Substitutions in a nanobody against a Clostridioides difficile sensor kinase

The starting design is a nanobody modelled against a strand-rich face of a two-component sensor histidine kinase from Clostridioides difficile.

Target: MSTFKILWIILEIEPNDMSSVLLNIIDNAIESLSTIKKEKKYIRLHAYEDEFQYIIAIKNNGPKIHNVESIFWNGFSTKEGQDRGYGLHLVKNILDKYDYSILVNSDDFLTEFVILIPKYY

Starting design: EVQLVESGGGLVQPGGSLRLSCTASGMSSIYPTMGWYRQAPGNQRELAATIDEDGITNYADSVKGRFTISRDKNTVYLQMNSLKPEDTAVYYCHLKQFSPSPRIENYWGQGTQVTVSS

Computed backbone of the complex, before any changes:
Amino acid sequence: MSTFKILWIILEIEPNDMSSVLLNIIDNAIESLSTIKKEKKYIRLHAYEDEFQYIIAIKNNGPKIHNVESIFWNGFSTKEGQDRGYGLHLVKNILDKYDYSILVNSDDFLTEFVILIPKYY
Amino acid sequence: EVQLVESGGGLVQPGGSLRLSCTASGMSSIYPTMGWYRQAPGNQRELAATIDEDGITNYADSVKGRFTISRDKNTVYLQMNSLKPEDTAVYYCHLKQFSPSPRIENYWGQGTQVTVSS
């Protein structure tokens, strides 16, 4: 089964909400990658499933996140001069509406945002 | 419950080769993220190589070009070529998965000793 087909067939989340979630996470990844001078920068999205849940992983090779809990608080941002710093807070608020979860895994090689979507039952 | 069974360690001379294997069972996913970490005496455990759920590999700079990680079903291999004394360490198989509770779950093998010495 194609990973894109799973995403479109099964999810109860409103399309505008899912778009907002994904775009905010991707914008965060772009901002993170803009702070480094690596020759090769990437953002990868992979949707798949396990026995209990559907999983959407958004991965990037930006710098390690050291304070993962604070990245979801309202107003958190390292950028000034714009009314920014609530994108990931918005992601958390939207996902909570659907009882979906988000995890962050980050080390020196990879940062990934992982959306967990419980299967029916 | 997740179980990891490792094999393949040993003693080799510099320039030699070894192949580690790790067979996983009890996972919630068919292709979980797996890899090898290594720990030399007095050091922290560090990543050597990973293979993720879509088959993408990643390597520490210290092993690029010499080590190759691969997967066949529920078994992950680490081919180690051109071994150097600084590769001497205990190598641990690692498996990552996600609990619906929600949390990141990390599982470790028992470790296998690799010694590169003349």

Numbering is sequential along each chain, not by an antibody scheme. The binder's CDR2 sets Asp52, Glu53 and Asp54 against target Arg44 and Lys59. In CDR3, Lys96 pairs with target Glu112, and Phe98 rests on target Val114 and Leu116. CDR1 reaches the target's Asp50–Phe52 stretch through Ser28. All structures, and all verdicts on binding, are computed rather than measured.

Each mutant is built on and compared with the best design so far, called the working design. Substitutions are always in the binder.

1. In CDR3, Phe98 also makes a backbone hydrogen bond to target Gln53, and Pro102 lies against target Ser101 and Leu103. Briefly: p.Phe98Tyr with p.Pro102Val, and predicted binding? Result: Greatly impairs it. No reliable binding arrangement emerges. Losing proline's rigidity may loosen the loop, but the substitutions cannot be separated.

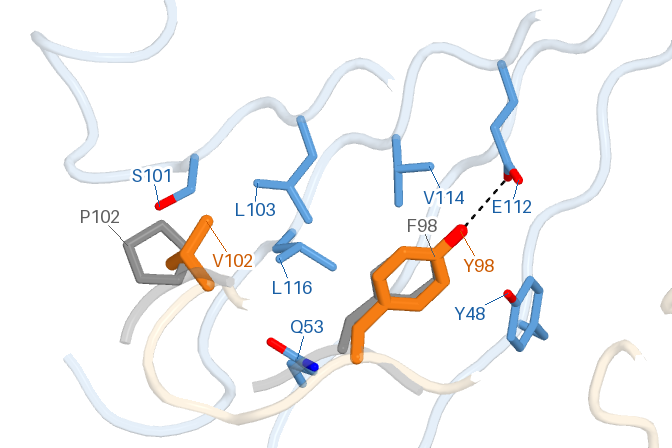
Substitutions p.Phe98Tyr and p.Pro102Val near target Gln53, Leu103 and Val114, with old side chains gray, new ones orange and target residues blue. These views use one predicted model apiece and draw its polar contacts as dashes; the description keeps to bonds found in a majority of the models.

2. Neither Ile30 (CDR1) nor Gly55 (CDR2) touches the target consistently. Is p.Ile30Val with p.Gly55Asp a predicted improvement or regression? Result: An improvement, and the new working design. Neither new residue makes lasting contact, but binder Leu47 and Thr50 gain packing on target Asp107 and Phe109, respectively, and Glu53 hydrogen-bonds to target His46. The benefit seems indirect.

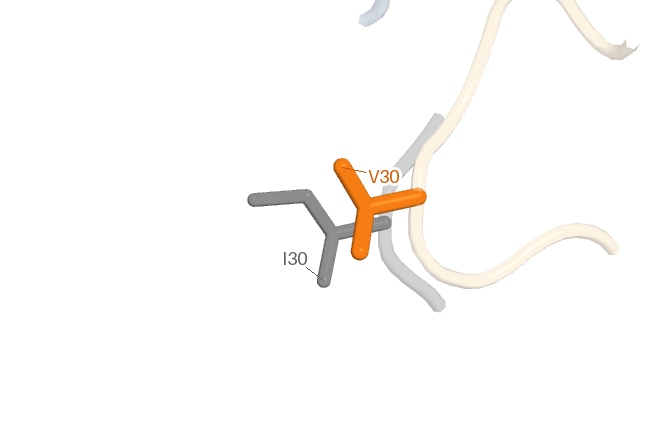
Substitution p.Ile30Val, with no target residue close enough to draw.

3. Phe98 now covers target Leu103, Val114 and Leu116, while Arg103 (CDR3) grazes target Leu103. Does p.Phe98Ile with p.Arg103Ile hurt predicted binding? Result: Yes, severely. Ile103 still only grazes, and both Ile98 and Pro102 lose target Leu103. A branched side chain may cover this hydrophobic patch less well than a ring, though losing arginine could also matter.

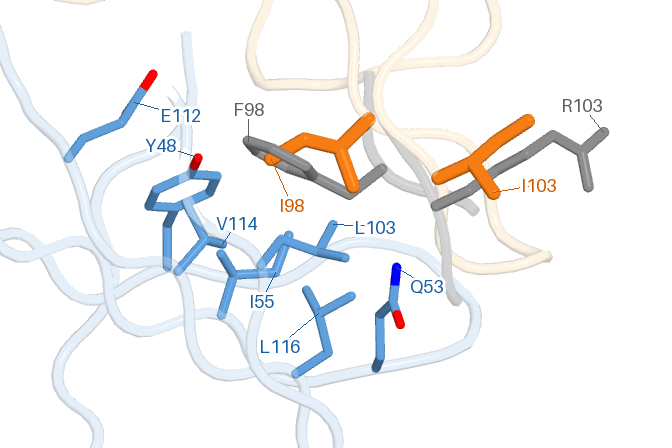
Substitutions p.Phe98Ile and p.Arg103Ile near target Leu103, Val114 and Leu116.

4. Ser28 shares a backbone hydrogen bond with target Glu51 and touches target Phe52; Tyr59 (CDR2) brushes target Phe109. Is p.Ser28Lys with p.Tyr59Phe a predicted gain, loss or neutral? Result: Neutral, so it is not adopted. Lys28 lies against target Asp50 and Phe52 without that bond, which therefore looks dispensable. Phe59 remains peripheral.

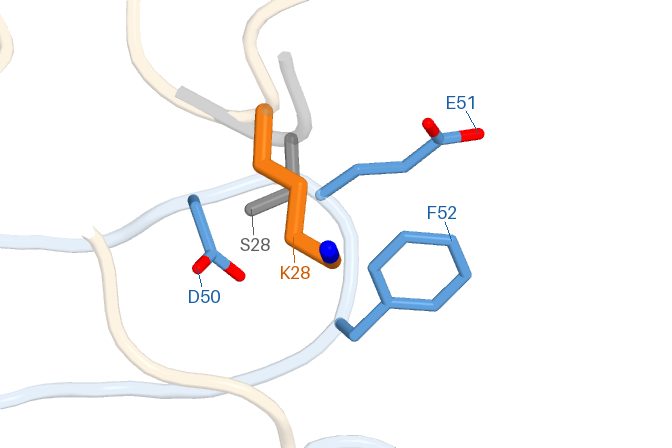
Substitution p.Ser28Lys beside target Asp50, Glu51 and Phe52.

5. Glu53 contacts target His46 and Tyr48 and forms a salt bridge with target Lys59. Which way does predicted binding move with p.Glu53Trp and, again, p.Ser28Lys? Result: Sharply downward. Trp53 keeps only packing on target His46. Since Lys28 was tolerated in mutant 4, the bulky, uncharged tryptophan is the likelier cause.

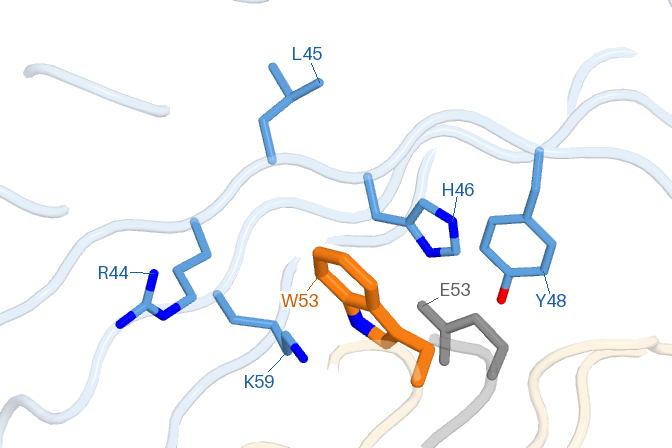
Substitution p.Glu53Trp near target His46, Tyr48 and Lys59.

6. Ser28 still meets target Glu51 and Phe52, and Arg103 skims target Leu103. Briefly: p.Ser28Leu with p.Arg103Gly, and predicted binding? Result: Greatly impairs it. Leu28 has no stable contact, Gly103 stays marginal, and Pro102 loses target Leu103. That also happened in mutant 3, so Arg103 may help shape CDR3.

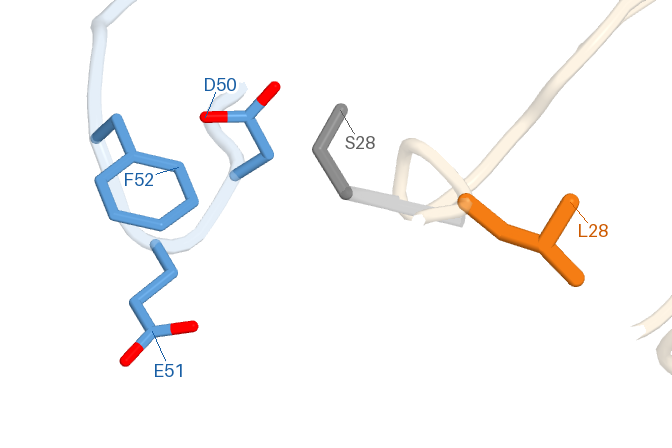
Substitution p.Ser28Leu near target Asp50, Glu51 and Phe52.

7. In CDR1, Ser28 holds those same contacts and Pro32 has no steady partner. Is p.Ser28Ile with p.Pro32Phe a predicted improvement or regression? Result: An improvement, and it becomes the working design. Neither new residue binds directly, but the binder's Tyr31 now packs against target Tyr48, Ile55 and Ala57. A reshaped CDR1 probably seats this ring, outweighing Glu53's lost links to target His46 and Lys59.

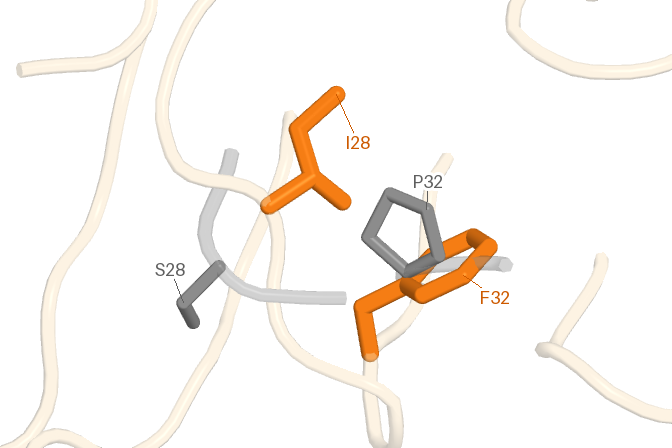
Substitutions p.Ser28Ile and p.Pro32Phe, with the old binder laid onto the new pose and no target residue close enough to draw.

8. Asn58 (CDR2) rests on target Phe109, and Phe98 now on target Leu103, Asn105, Glu112 and Val114. Does p.Asn58Arg with p.Phe98Tyr hurt predicted binding? Result: Yes. Arg58 gains a salt bridge to target Asp107 and Tyr98 a hydrogen bond to target Glu112, but Leu47 and Thr50 lose their packing on target Asp107 and Phe109. The long arginine may disturb that edge.

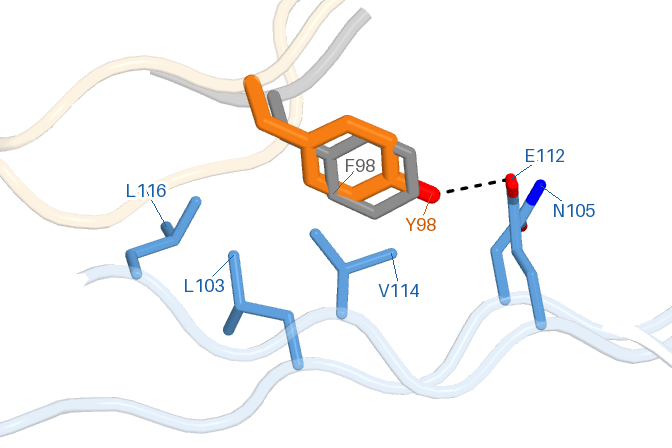
Substitution p.Phe98Tyr near target Leu103, Glu112 and Val114.

9. Tyr31 lies among target Tyr48, Ile55, Ala57, Lys59 and Val114 and hydrogen-bonds to target Glu112; Asp54 hydrogen-bonds to target His46. Is p.Tyr31Gln with p.Asp54Lys a predicted gain, loss or neutral? Result: A large loss, with no dependable pose. Removing the ring could be responsible, as could reversing a charge near the target's basic residues.

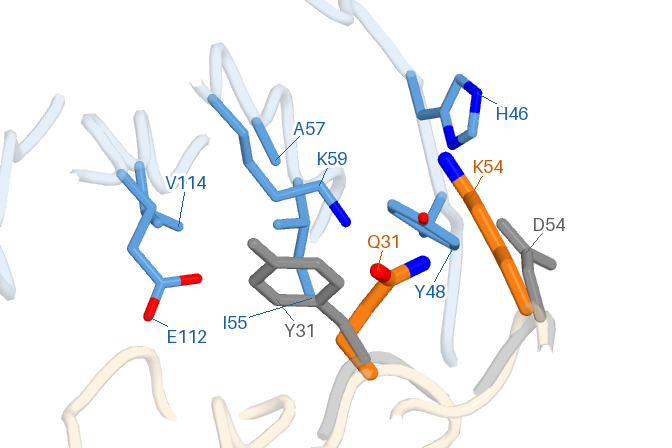
Substitutions p.Tyr31Gln and p.Asp54Lys laid onto the earlier design's pose, near target His46, Tyr48 and Glu112.

10. Lys96 touches target Asn105 and pairs with target Glu112, which Phe98 also contacts. Which way does predicted binding move with p.Lys96Arg and p.Phe98Tyr? Result: Neither way, and the working design stands. Arg96 bridges to target Asp107 as well as Glu112, and Tyr98 hydrogen-bonds to the latter. Keeping a positive charge and a ring appears sufficient.

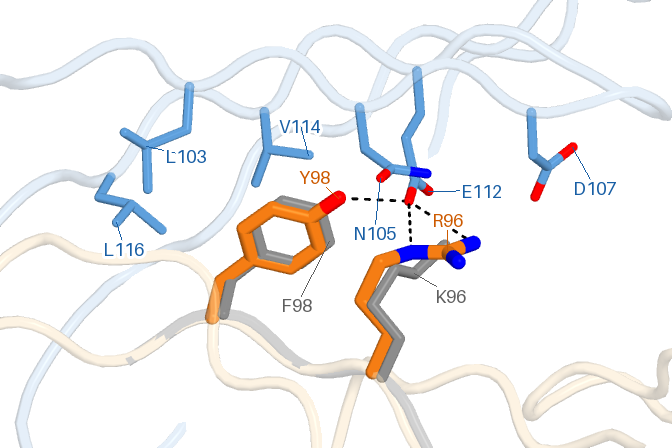
Substitutions p.Lys96Arg and p.Phe98Tyr near target Asn105, Asp107 and Glu112.

11. Tyr31 spans target Tyr48 to Glu112, and Asn58 touches target Phe109. Briefly: p.Tyr31Trp with p.Asn58Tyr, and predicted binding? Result: Greatly impairs it. The mutant cannot be placed with confidence. Either enlarged side chain might crowd the interface, and tryptophan lacks tyrosine's hydroxyl.

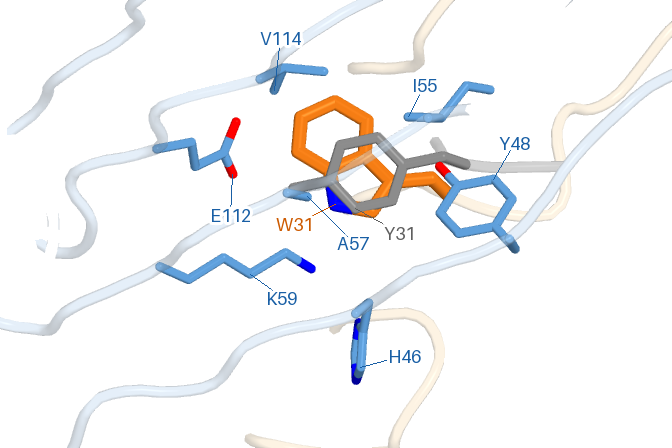
Substitution p.Tyr31Trp near target Tyr48, Ile55 and Glu112.

12. Tyr31 has the same partners, while Ser99 (CDR3) grazes target Gln53 and Leu116. Is p.Tyr31Ile with p.Ser99Pro a predicted improvement or regression? Result: A large regression. Ile31 retains only target Tyr48, Pro99 stays marginal, and Lys96 trades target Glu112 for Asp107. New CDR2 salt bridges do not compensate. Isoleucine is probably too short, though proline may also distort CDR3.

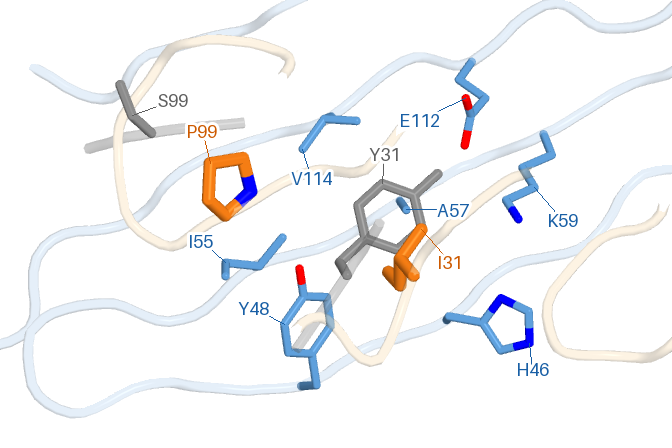
Substitutions p.Tyr31Ile and p.Ser99Pro, shown with target Tyr48, Ile55 and Glu112.

13. Ile56 (CDR2) leans on target Arg44, and Phe98 on the patch around target Val114. Does p.Ile56Val with p.Phe98Asp hurt predicted binding? Result: Yes, severely, leaving no trustworthy pose. A negative charge beside hydrophobic residues and target Glu112 seems a likelier cause than trimming Ile56.

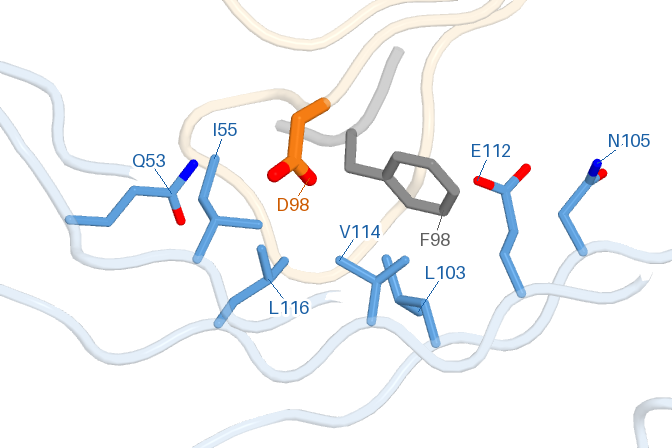
Substitution p.Phe98Asp laid onto the earlier design's pose, near target Leu103, Glu112 and Val114.

14. Phe98 occupies that patch, whereas Ser101 (CDR3) has no consistent partner. Is p.Phe98Tyr with p.Ser101Ala a predicted gain, loss or neutral? Result: Neutral, and not carried forward. Ala101 stays clear, and Tyr98 again hydrogen-bonds to target Glu112. Tyrosine looks acceptable here, casting suspicion on Arg58 in mutant 8 and, less directly, Val102 in mutant 1.

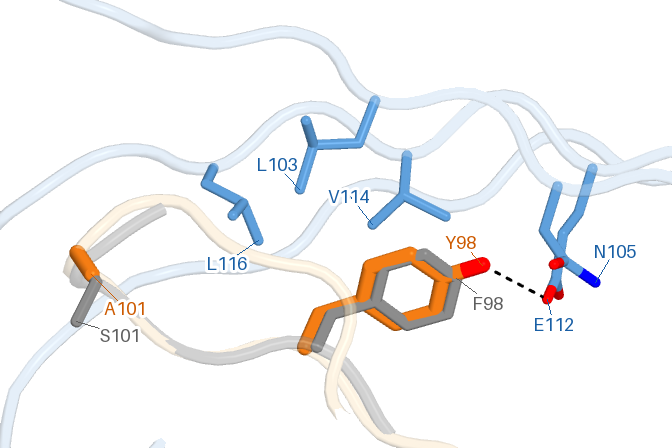
Substitutions p.Phe98Tyr and p.Ser101Ala, shown with target Leu103, Glu112 and Val114.

15. Tyr31 hydrogen-bonds to target Glu112, and Pro100 (CDR3) rests on target Gln53. Which way does predicted binding move with p.Tyr31Phe and p.Pro100Leu? Result: Sharply downward, with no credible pose. Phenylalanine keeps the ring, so the missing hydroxyl may matter, but so may the lost proline.

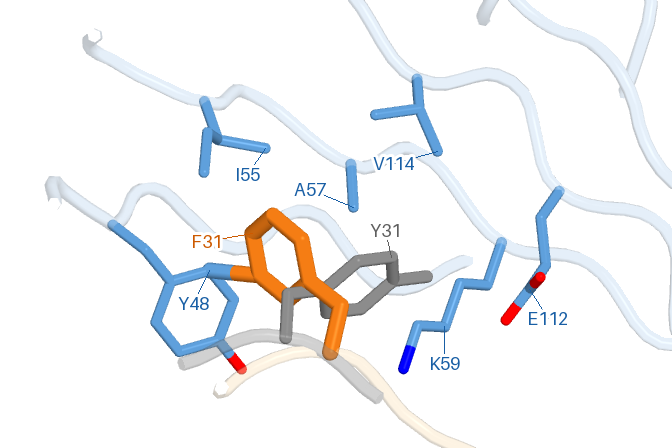
Substitution p.Tyr31Phe near target Tyr48, Lys59 and Glu112.

16. Ser29 (CDR1) brushes target Ile55, and Phe98 contacts target Leu103, Asn105, Glu112 and Val114. Briefly: p.Ser29Pro with p.Phe98Trp, and predicted binding? Result: Greatly impairs it. Pro29 makes no lasting contact, and Trp98 leaves target Leu103 and Val114 for Asp107 and Leu110. The larger ring may not fit, or proline may bend CDR1 unfavorably.

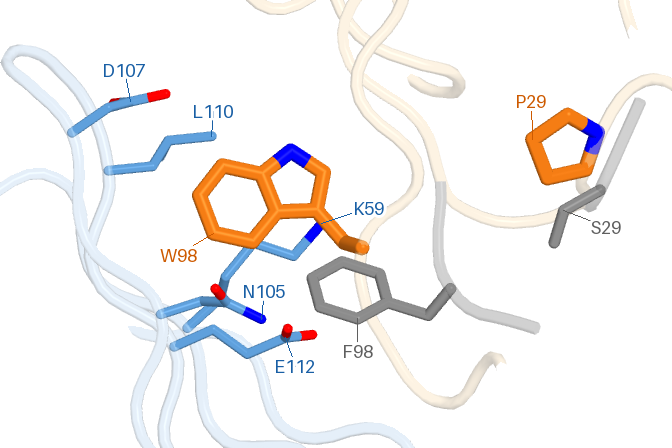
Substitutions p.Ser29Pro and p.Phe98Trp near target Asn105, Asp107 and Leu110, with the old binder laid onto the new pose.

The best design is mutant 7, carrying p.Ser28Ile, p.Ile30Val, p.Pro32Phe and p.Gly55Asp. It has a confidently modelled interface and is predicted to bind far better than the start.

Final design: EVQLVESGGGLVQPGGSLRLSCTASGMISVYFTMGWYRQAPGNQRELAATIDEDDITNYADSVKGRFTISRDKNTVYLQMNSLKPEDTAVYYCHLKQFSPSPRIENYWGQGTQVTVSS

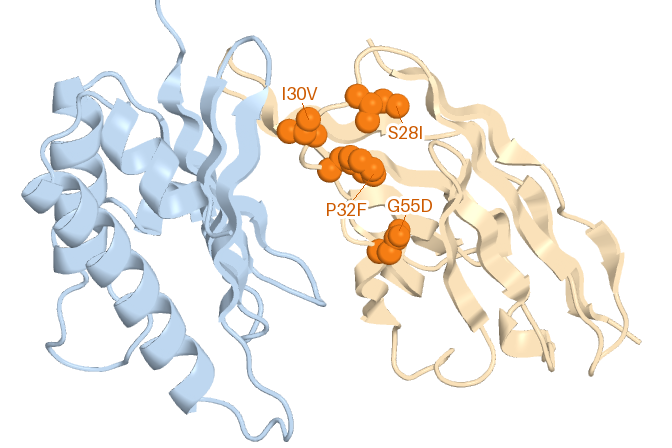
The final complex, target pale blue and binder pale orange, with side chains that differ from the start as orange spheres.

Against this target, the predictions favor two aromatic anchors on the binder: tyrosine at 31, packing around target Tyr48 and Ile55 and bonding to Glu112, and phenylalanine or tyrosine at 98, covering target Leu103 and Val114. They favor lysine or arginine at 96 for target Glu112, an acidic CDR2 facing target Arg44, His46 and Lys59, and undisturbed packing of Leu47, Thr50 and Asn58 on target Phe109. Both gains come from residues with little direct contact, apparently by repositioning others. The predictions discourage replacing Tyr31, Arg103 or the prolines at 100 and 102, adding bulk at 53 or 58, and putting isoleucine, aspartate or tryptophan at 98, although each of these was tested only alongside a second substitution.